# Mutating a minibinder against a chagasin domain protein

The target is a proteinase inhibitor I42 chagasin domain-containing protein from Bacteriovoracales.

Target sequence: MHNLKTIIFAFCFTFTSAVLGADTLKLDGGVFDNVDGSAKIEQVKDGQNKVTINLDNLKPNSLYTVWLVNEKPEMSMTGLGSGNYSFQTDSEGNGTYTATINKGELAKWQVLKVVLHPDGNPKNMKNIKSAATGDLTKVQRAAE

Starting binder sequence: ELRMPFSAEEVKDLSEEEAEEFFKKKIKENGGKSSPDQPPPENEEEFQELVDKYLFFYLILLKN

Co-folded model of the target and the binder:
Amino acid sequence: MHNLKTIIFAFCFTFTSAVLGADTLKLDGGVFDNVDGSAKIEQVKDGQNKVTINLDNLKPNSLYTVWLVNEKPEMSMTGLGSGNYSFQTDSEGNGTYTATINKGELAKWQVLKVVLHPDGNPKNMKNIKSAATGDLTKVQRAAE
Amino acid sequence: ELRMPFSAEEVKDLSEEEAEEFFKKKIKENGGKSSPDQPPPENEEEFQELVDKYLFFYLILLKN
Repeated sequence: MHNLKTIIFAFCFTFTSAVLGADTLKLDGGVFDNVDGSAKIEQVKDGQNKVTINLDNLKPNSLYTVWLVNEKPEMSMTGLGSGNYSFQTDSEGNGTYTATINKGELAKWQVLKVVLHPDGNPKNMKNIKSAATGDLTKVQRAAE
Repeated sequence: ELRMPFSAEEVKDLSEEEAEEFFKKKIKENGGKSSPDQPPPENEEEFQELVDKYLFFYLILLKN
């Protein structure tokens, strides 16, 4: 009669301790008014980081891509995650993107960039706008 | 991964037209390669596509 509630409590306790360490990076909207967001960087297993990006006040119903960038000594960039590195915003201009990356790989990068594609094509490199930027060097200690 | 054999400081004050000419020059100087792991472009269309990738990076680096 009452054993089911005890089992549920035990399962809840075993599921609540998932994150080993975390840091949060503020994302600055640049030319977008009132764009606000964060990138949460979590150590989720040995050698892996989970990056969760949340952004508000973006252009609604629009496609964005996410990039890691180095500016010096030489310029380089790569997409964060897989596929087209993309997400879409909802009708209120809110967006969420999640990717996993090795901590040694994440540590190589200086800047996180979120890029709007006004035509909805993540492969169009010419008609783009920078929507948000984060300084990864401020969280390098926690990116391990 | 796109790698470019110059720093952001070398391009950040250039206009888009100046940056495009700079990128064309740098690609030609680097044997037509964007990185050691990528083959050089085989024709003018592929060359311009590589220049456009450099311009994409330039645009997200400097504005918007």

None of these binders was made or tested, and all structures and effects on binding are predictions.

Trial 1. E42K/K53L/F57H ranked worse than the starting design, which stayed on as the current lead. The binder's Phe57, in helix 3, had rested against the target's Val69, Met75, Ser76 and Met77, while Lys53 only grazed Met77 and Glu42 made no steady contact. The mutant could not be placed on the target with confidence. A polar histidine may suit that largely hydrophobic patch poorly, but the effects of the three mutations could not be separated.

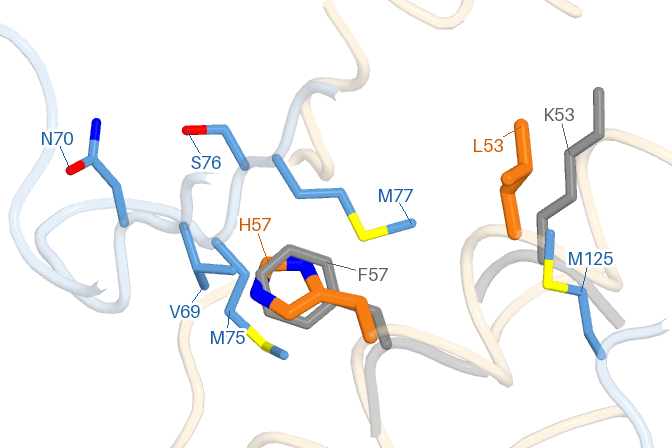
F57H and K53L near the target's Val69, Met75, Ser76 and Met77, with old side chains in gray, new ones in orange and target residues in blue. Only one of the repeated predictions is pictured each time, with dashes for its possible hydrogen bonds; a bond that most other predictions lack is treated as absent in the text.

Trial 2. L62F left predicted affinity about the same and was not kept. Leu62, in helix 3, had no lasting contact, whereas phenylalanine reached the target's Met75. The binder's Leu61 also picked up target Val69, but Ala8 lost its backbone hydrogen bond to Glu71 and its packing on Glu71 and Met75. These changes may have offset one another.

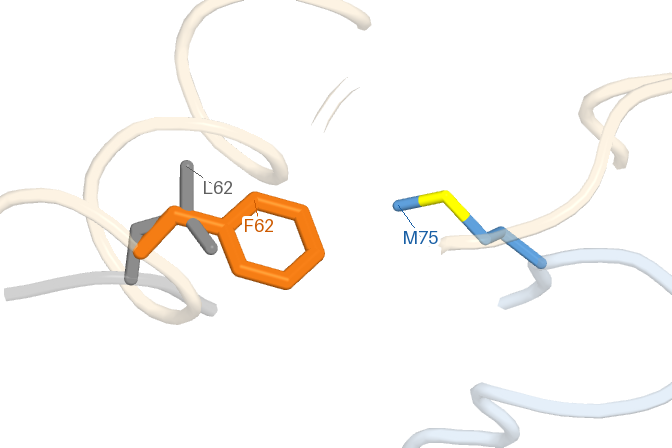
L62F beside the target's Met75.

Trial 3. E1P/L55I/L62F came out ahead in the prediction and became the current lead. The binder's Glu1 had lain against the target's Trp109, close to the like charge of Glu105. Proline kept the tryptophan contact without that charge. In helix 3, Ile55 brushed target Lys126, and Phe62 again met Met75, while binder Ala8 let go of Glu71. Relief of charge repulsion is a plausible source of the gain, although E1P was not tried alone.

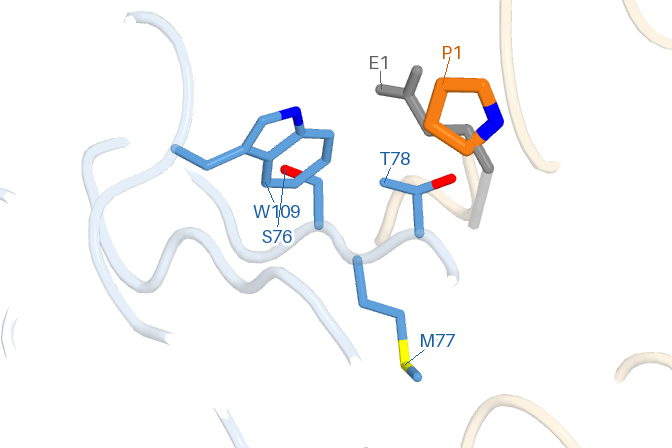
E1P with the target's Trp109, Ser76, Met77 and Thr78.

Trial 4. V11L was predicted to strengthen binding and was carried forward. In helix 1, the leucine touched the target's Met75 more lightly than valine had, so its own contact did not explain the result. Elsewhere, the binder's Glu20 formed a salt bridge with target Lys126 and Leu61 moved from Val69 to Met75, while Phe6 loosened from Met75 and Ile60 from Val115. The longer side chain may have changed how the binder settled on the target.

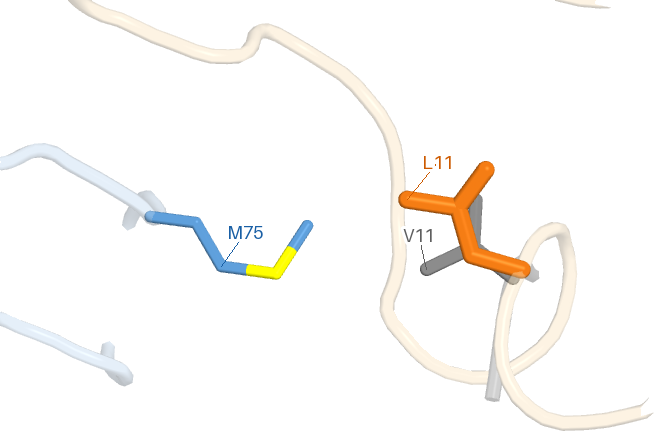
V11L next to the target's Met75.

Trial 5. F57N produced a large predicted loss and was discarded. Where phenylalanine had covered the target's Val69, Met75, Ser76 and Met77, asparagine held only Met77. A short, polar amide probably left much of this hydrophobic surface uncovered, and new packing by the binder's Leu11 and Leu61 did not make up for it.

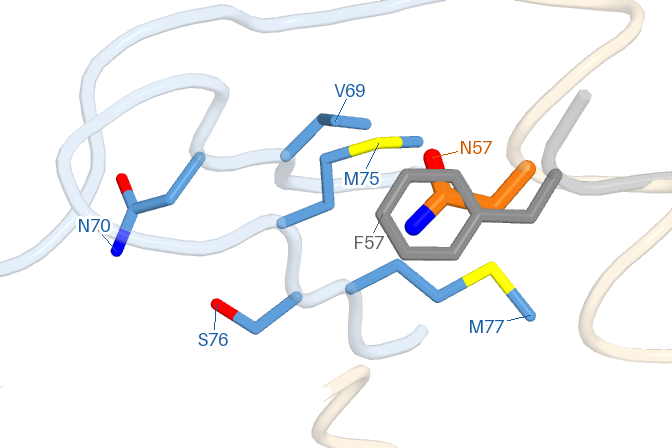
F57N among the target's Val69, Met75, Ser76 and Met77.

Trial 6. With L11Y, predicted affinity was lower than for the current lead. Tyrosine, like leucine, only skimmed the target's Met75, and the binder's Met4 stopped packing against that residue. Since leucine had improved on valine, the position seemed to welcome some extra length, but perhaps not a bulky ring with a polar tip.

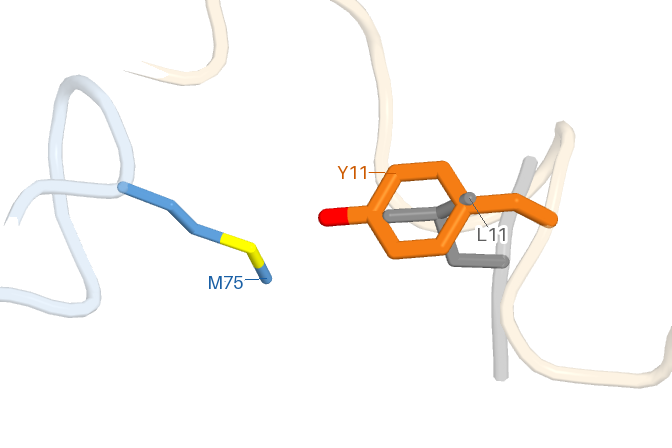
L11Y alongside the target's Met75.

Trial 7. F56I ranked far worse, leaving the current lead in place. From helix 3, the binder's Phe56 had nestled among the target's Trp67, Met77, Val115, Met125 and Ile128, and isoleucine retained only Met125. Binder Leu2 also lost its packing on Met77, and the Glu20 salt bridge to Lys126 disappeared. Hydrophobicity alone was evidently not enough, as this pocket appeared to need the reach and broad face of a ring.

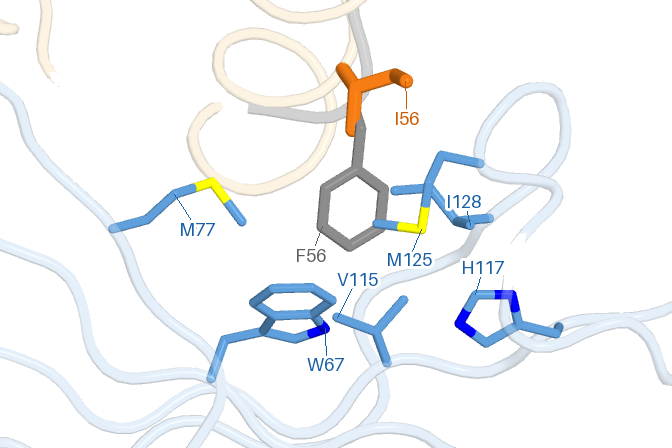
F56I amid the target's Trp67, Met77, Val115, Met125 and Ile128.

Trial 8. S7Y/K63H/N64Q came out far behind in the prediction and was dropped. At loop position 7, tyrosine grazed the target's Met75 just as serine had. Neither residue at 63 made steady contact, and the binder's last residue traded a faint touch on target Lys113 for one on Ser130. Binder Phe6 even gained packing on Glu71, Lys72 and Met75. The contacts did not account for so large a loss.

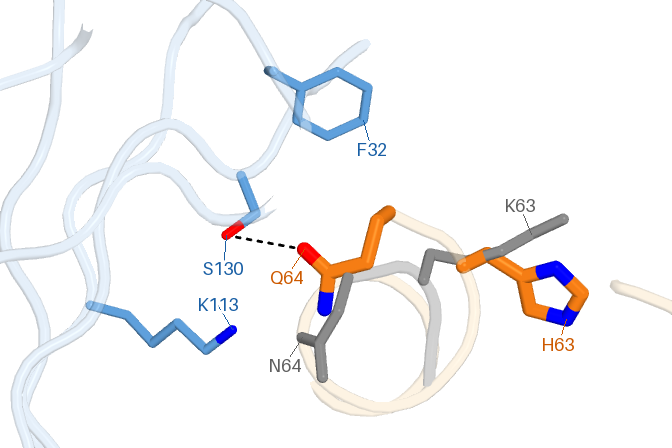
N64Q and K63H near the target's Phe32, Lys113 and Ser130.

Trial 9. I55V made little difference to the ranking, so isoleucine stayed. In the current lead, the binder's Ile55 leaned on the target's Lys126, and the shorter valine no longer held that contact. This packing therefore seemed to contribute little.

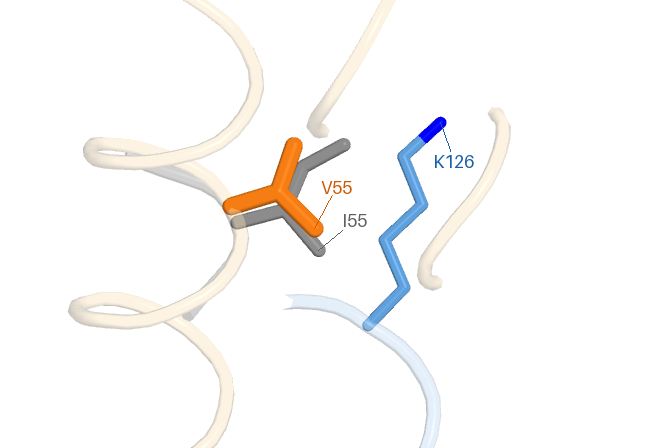
I55V by the target's Lys126.

Trial 10. F6L was predicted to weaken binding and was not adopted. Phenylalanine and leucine, in the binder's opening loop, both made only slight contact with the target's Met75. The ring might help support the loop, but the contacts offered no explanation.

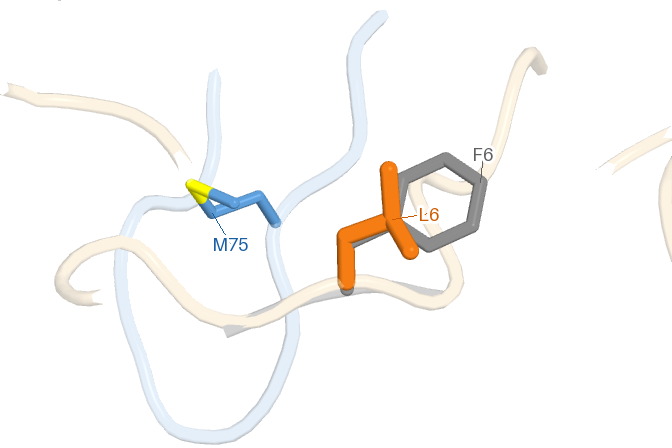
F6L close to the target's Met75.

Trial 11. L59A ranked worse than the current lead. The binder's Leu59, in helix 3, had spanned the target's Lys126 and Ile128, whereas alanine reached only Ile128. Leucine probably helped by covering the hydrocarbon part of the lysine as well. Added packing by binder Ile60 on target Lys113 and Val115 did not compensate.

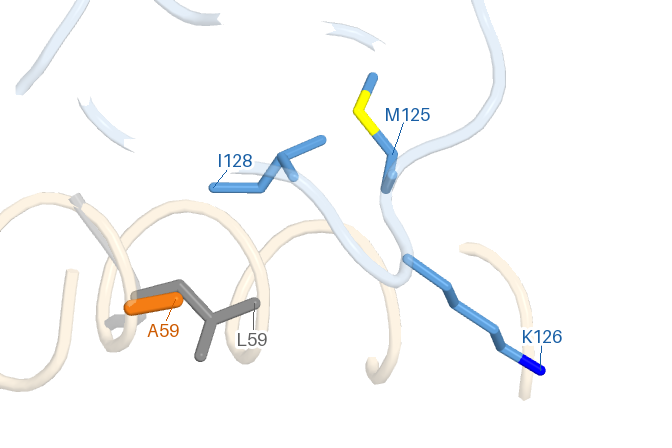
L59A facing the target's Met125, Lys126 and Ile128.

Trial 12. K63I gave a predicted loss and was set aside. Lys63, at the end of helix 3, had no steady partner, and isoleucine made only glancing contact with the target's Ile128 and Ser130. The binder's opening loop gained contacts, but Glu20 lost its salt bridge to Lys126, Asp52 slipped off Met125, and Phe56 left Val115. The mutation may have shifted the binder away from more useful contacts.

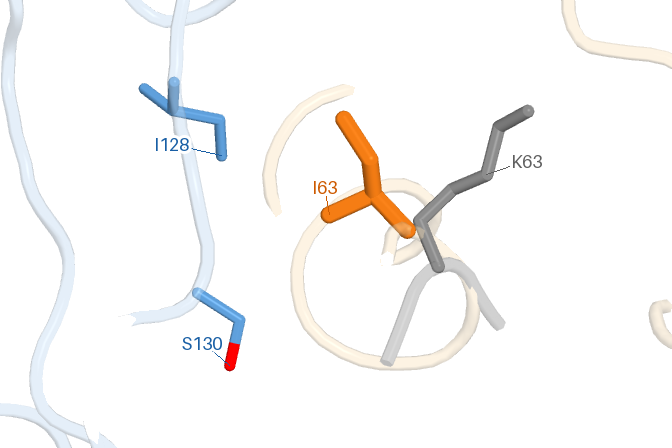
K63I near the target's Ile128 and Ser130.

Trial 13. For D52A/I55V/F56V, predicted affinity was much lower, and the current lead was retained. The binder's Asp52 had packed against the target's Met125 and formed a salt bridge with Lys126, which alanine merely brushed. Val55 lost Lys126 too. Val56 kept Met125 and Ile128 but fell short of Trp67, Met77 and Val115. Given trials 7 and 9, removing the ring was a likely contributor and I55V a less likely one. The cost of D52A by itself remained unknown.

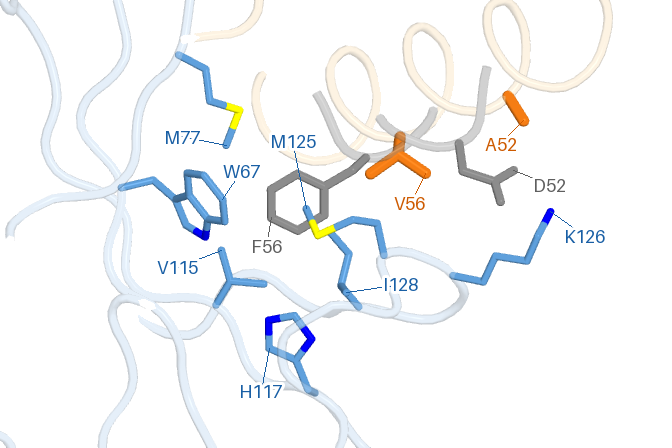
F56V and D52A with the target's Trp67, Met77, Val115, Met125, Lys126 and Ile128.

Trial 14. F57L brought a predicted gain and gave a new current lead. Leucine gave up the target's Val69 but stayed against Met75, Ser76 and Met77, and the binder's Arg3 formed a salt bridge with target Glu74. Taken with the result for asparagine, this suggested that position 57 needed hydrophobic bulk but no ring. The smaller side chain may have let the binder's opening loop sit more favorably.

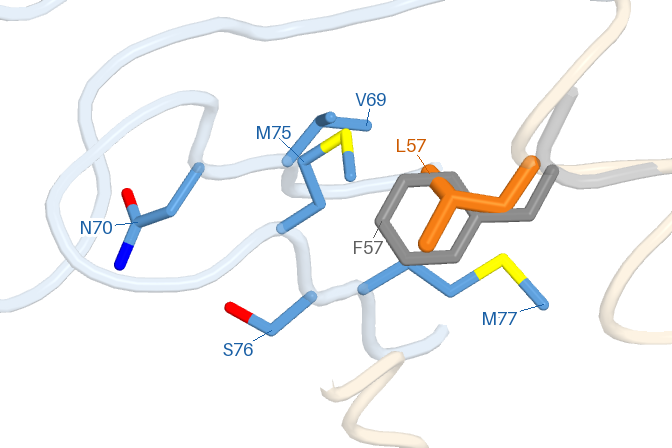
F57L against the target's Val69, Met75, Ser76 and Met77.

Trial 15. E42K ranked about level with the current lead and was not taken up. Neither glutamate nor lysine at this binder loop position engaged the target steadily. The tolerance for charge reversal suggested that the loss in trial 1 owed more to K53L, F57H or the combination, though the surrounding sequence had since changed.

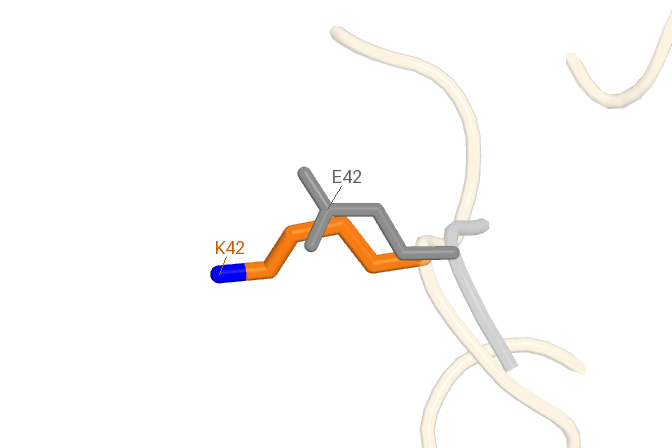
E42K, with no target residue close enough to be drawn.

Trial 16. P5H came out behind in the prediction, so proline remained. Pro5, in the binder's opening loop, had only skimmed the target's Glu74. Histidine formed a hydrogen bond with it, while binder Arg3 shifted its packing from Glu74 to Ser76. An exposed hydrogen bond competes with water, and this one may have been worth less than the backbone rigidity of proline.

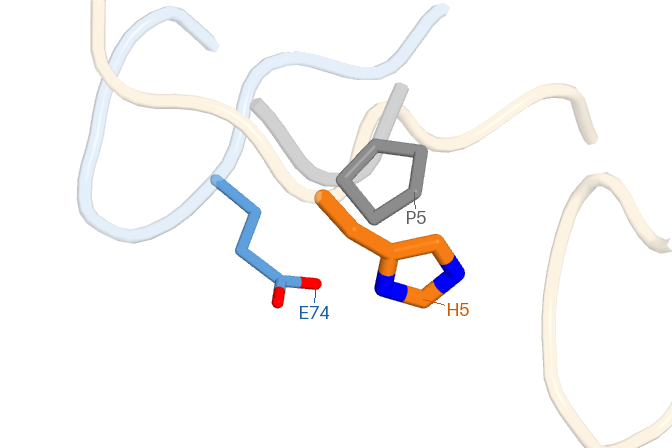
P5H beside the target's Glu74.

Trial 17. F6L, now made alongside Leu57, ranked worse than the current lead. Leucine lightly touched the target's Glu74 and Met75, where phenylalanine had brushed only Met75. Binder Ala8 gained target Glu71, but Pro1 lost its packing on Trp109 and Arg3 on Glu74. Together with trial 10, this hinted that Phe6 helped position the opening loop, and it was kept.

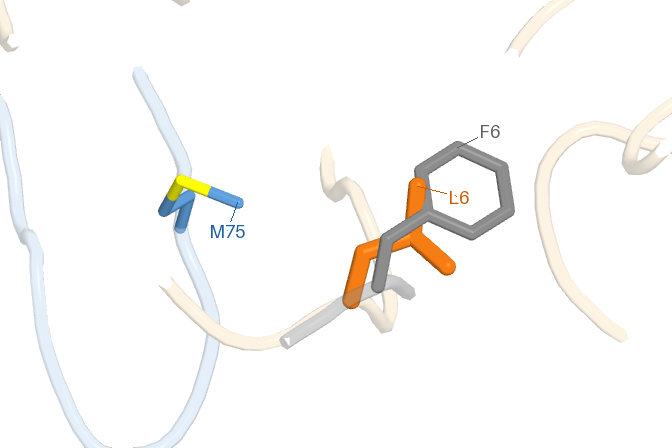
F6L next to the target's Met75.

Trial 18. N30H left predicted binding essentially unchanged and was not carried forward. Position 30, in the binder's helix 2, had no steady contact with the target as either asparagine or histidine, consistent with a site outside the interface.

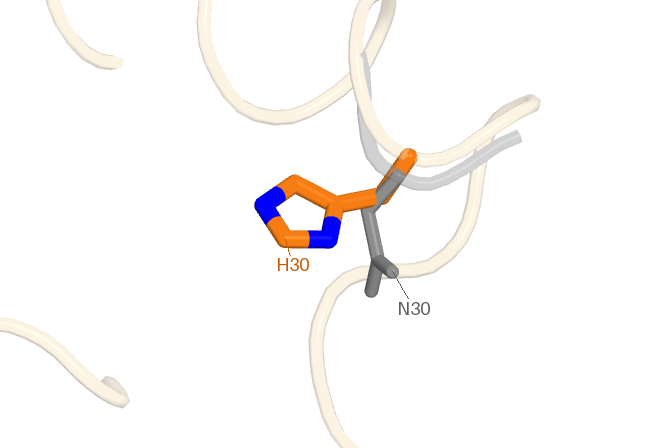
N30H, with no target residue near enough to appear.

Trial 19. L11N/K53G/L59F was predicted to weaken binding and was rejected. The binder's Leu11 packed on the target's Met75 in the current lead, and asparagine lost that contact. Gly53, like lysine, only grazed Met77. Phe59 lightly touched Ile128, where leucine had rested on both Lys126 and Ile128. The salt bridge from binder Arg3 to Glu74 also disappeared. Poorer packing and a helix loosened by glycine were both plausible causes, but no single mutation could be blamed.

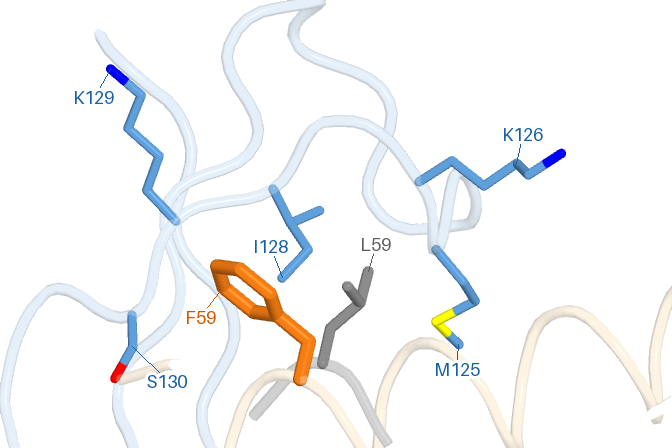
L59F near the target's Lys126, Ile128 and neighboring residues.

The best design was the one from trial 14, carrying E1P/V11L/L55I/F57L/L62F. It ranked far better than the starting design, and its interface was predicted with confidence.

Final binder sequence: PLRMPFSAEELKDLSEEEAEEFFKKKIKENGGKSSPDQPPPENEEEFQELVDKYIFLYLILFKN

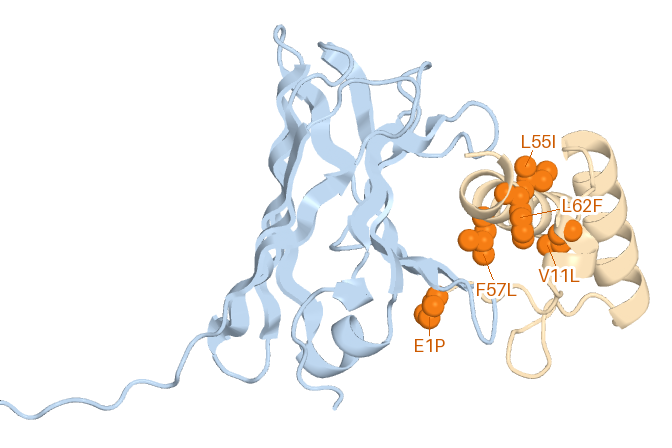
The final complex, with the target in pale blue, the binder in pale orange and the side chains that differ from the start as orange spheres.

Against this target, the predictions favored a hydrophobic face on the binder's helix 3. Position 56 did best as phenylalanine, filling the pocket of target Trp67, Met77, Val115, Met125 and Ile128. Position 57 needed a sizable nonpolar side chain over Met75, Ser76 and Met77, with leucine preferred. Leucine was also favored at 59, across target Lys126 and Ile128, and at 11 in helix 1, which joined binder Leu61 and Phe62 around Met75.

The binder's opening loop supplied the other main part of the modelled interface, with backbone hydrogen bonds from Leu2 to target Met77 and from Met4 to Met75. The predictions favored keeping Pro5 and Phe6 in this loop, and possibly an uncharged first residue against target Trp109. Complementary charges paired binder Arg3 with target Glu74 and binder Glu20 with target Lys126, though neither pair was tested directly.

The predictions argued most strongly against smaller branched side chains at binder position 56 and a small polar one at 57. They also disfavored tyrosine at 11, alanine at 59 and replacing Lys63 with isoleucine, whereas the single mutations at 30, 42, 55 and 62 mattered little.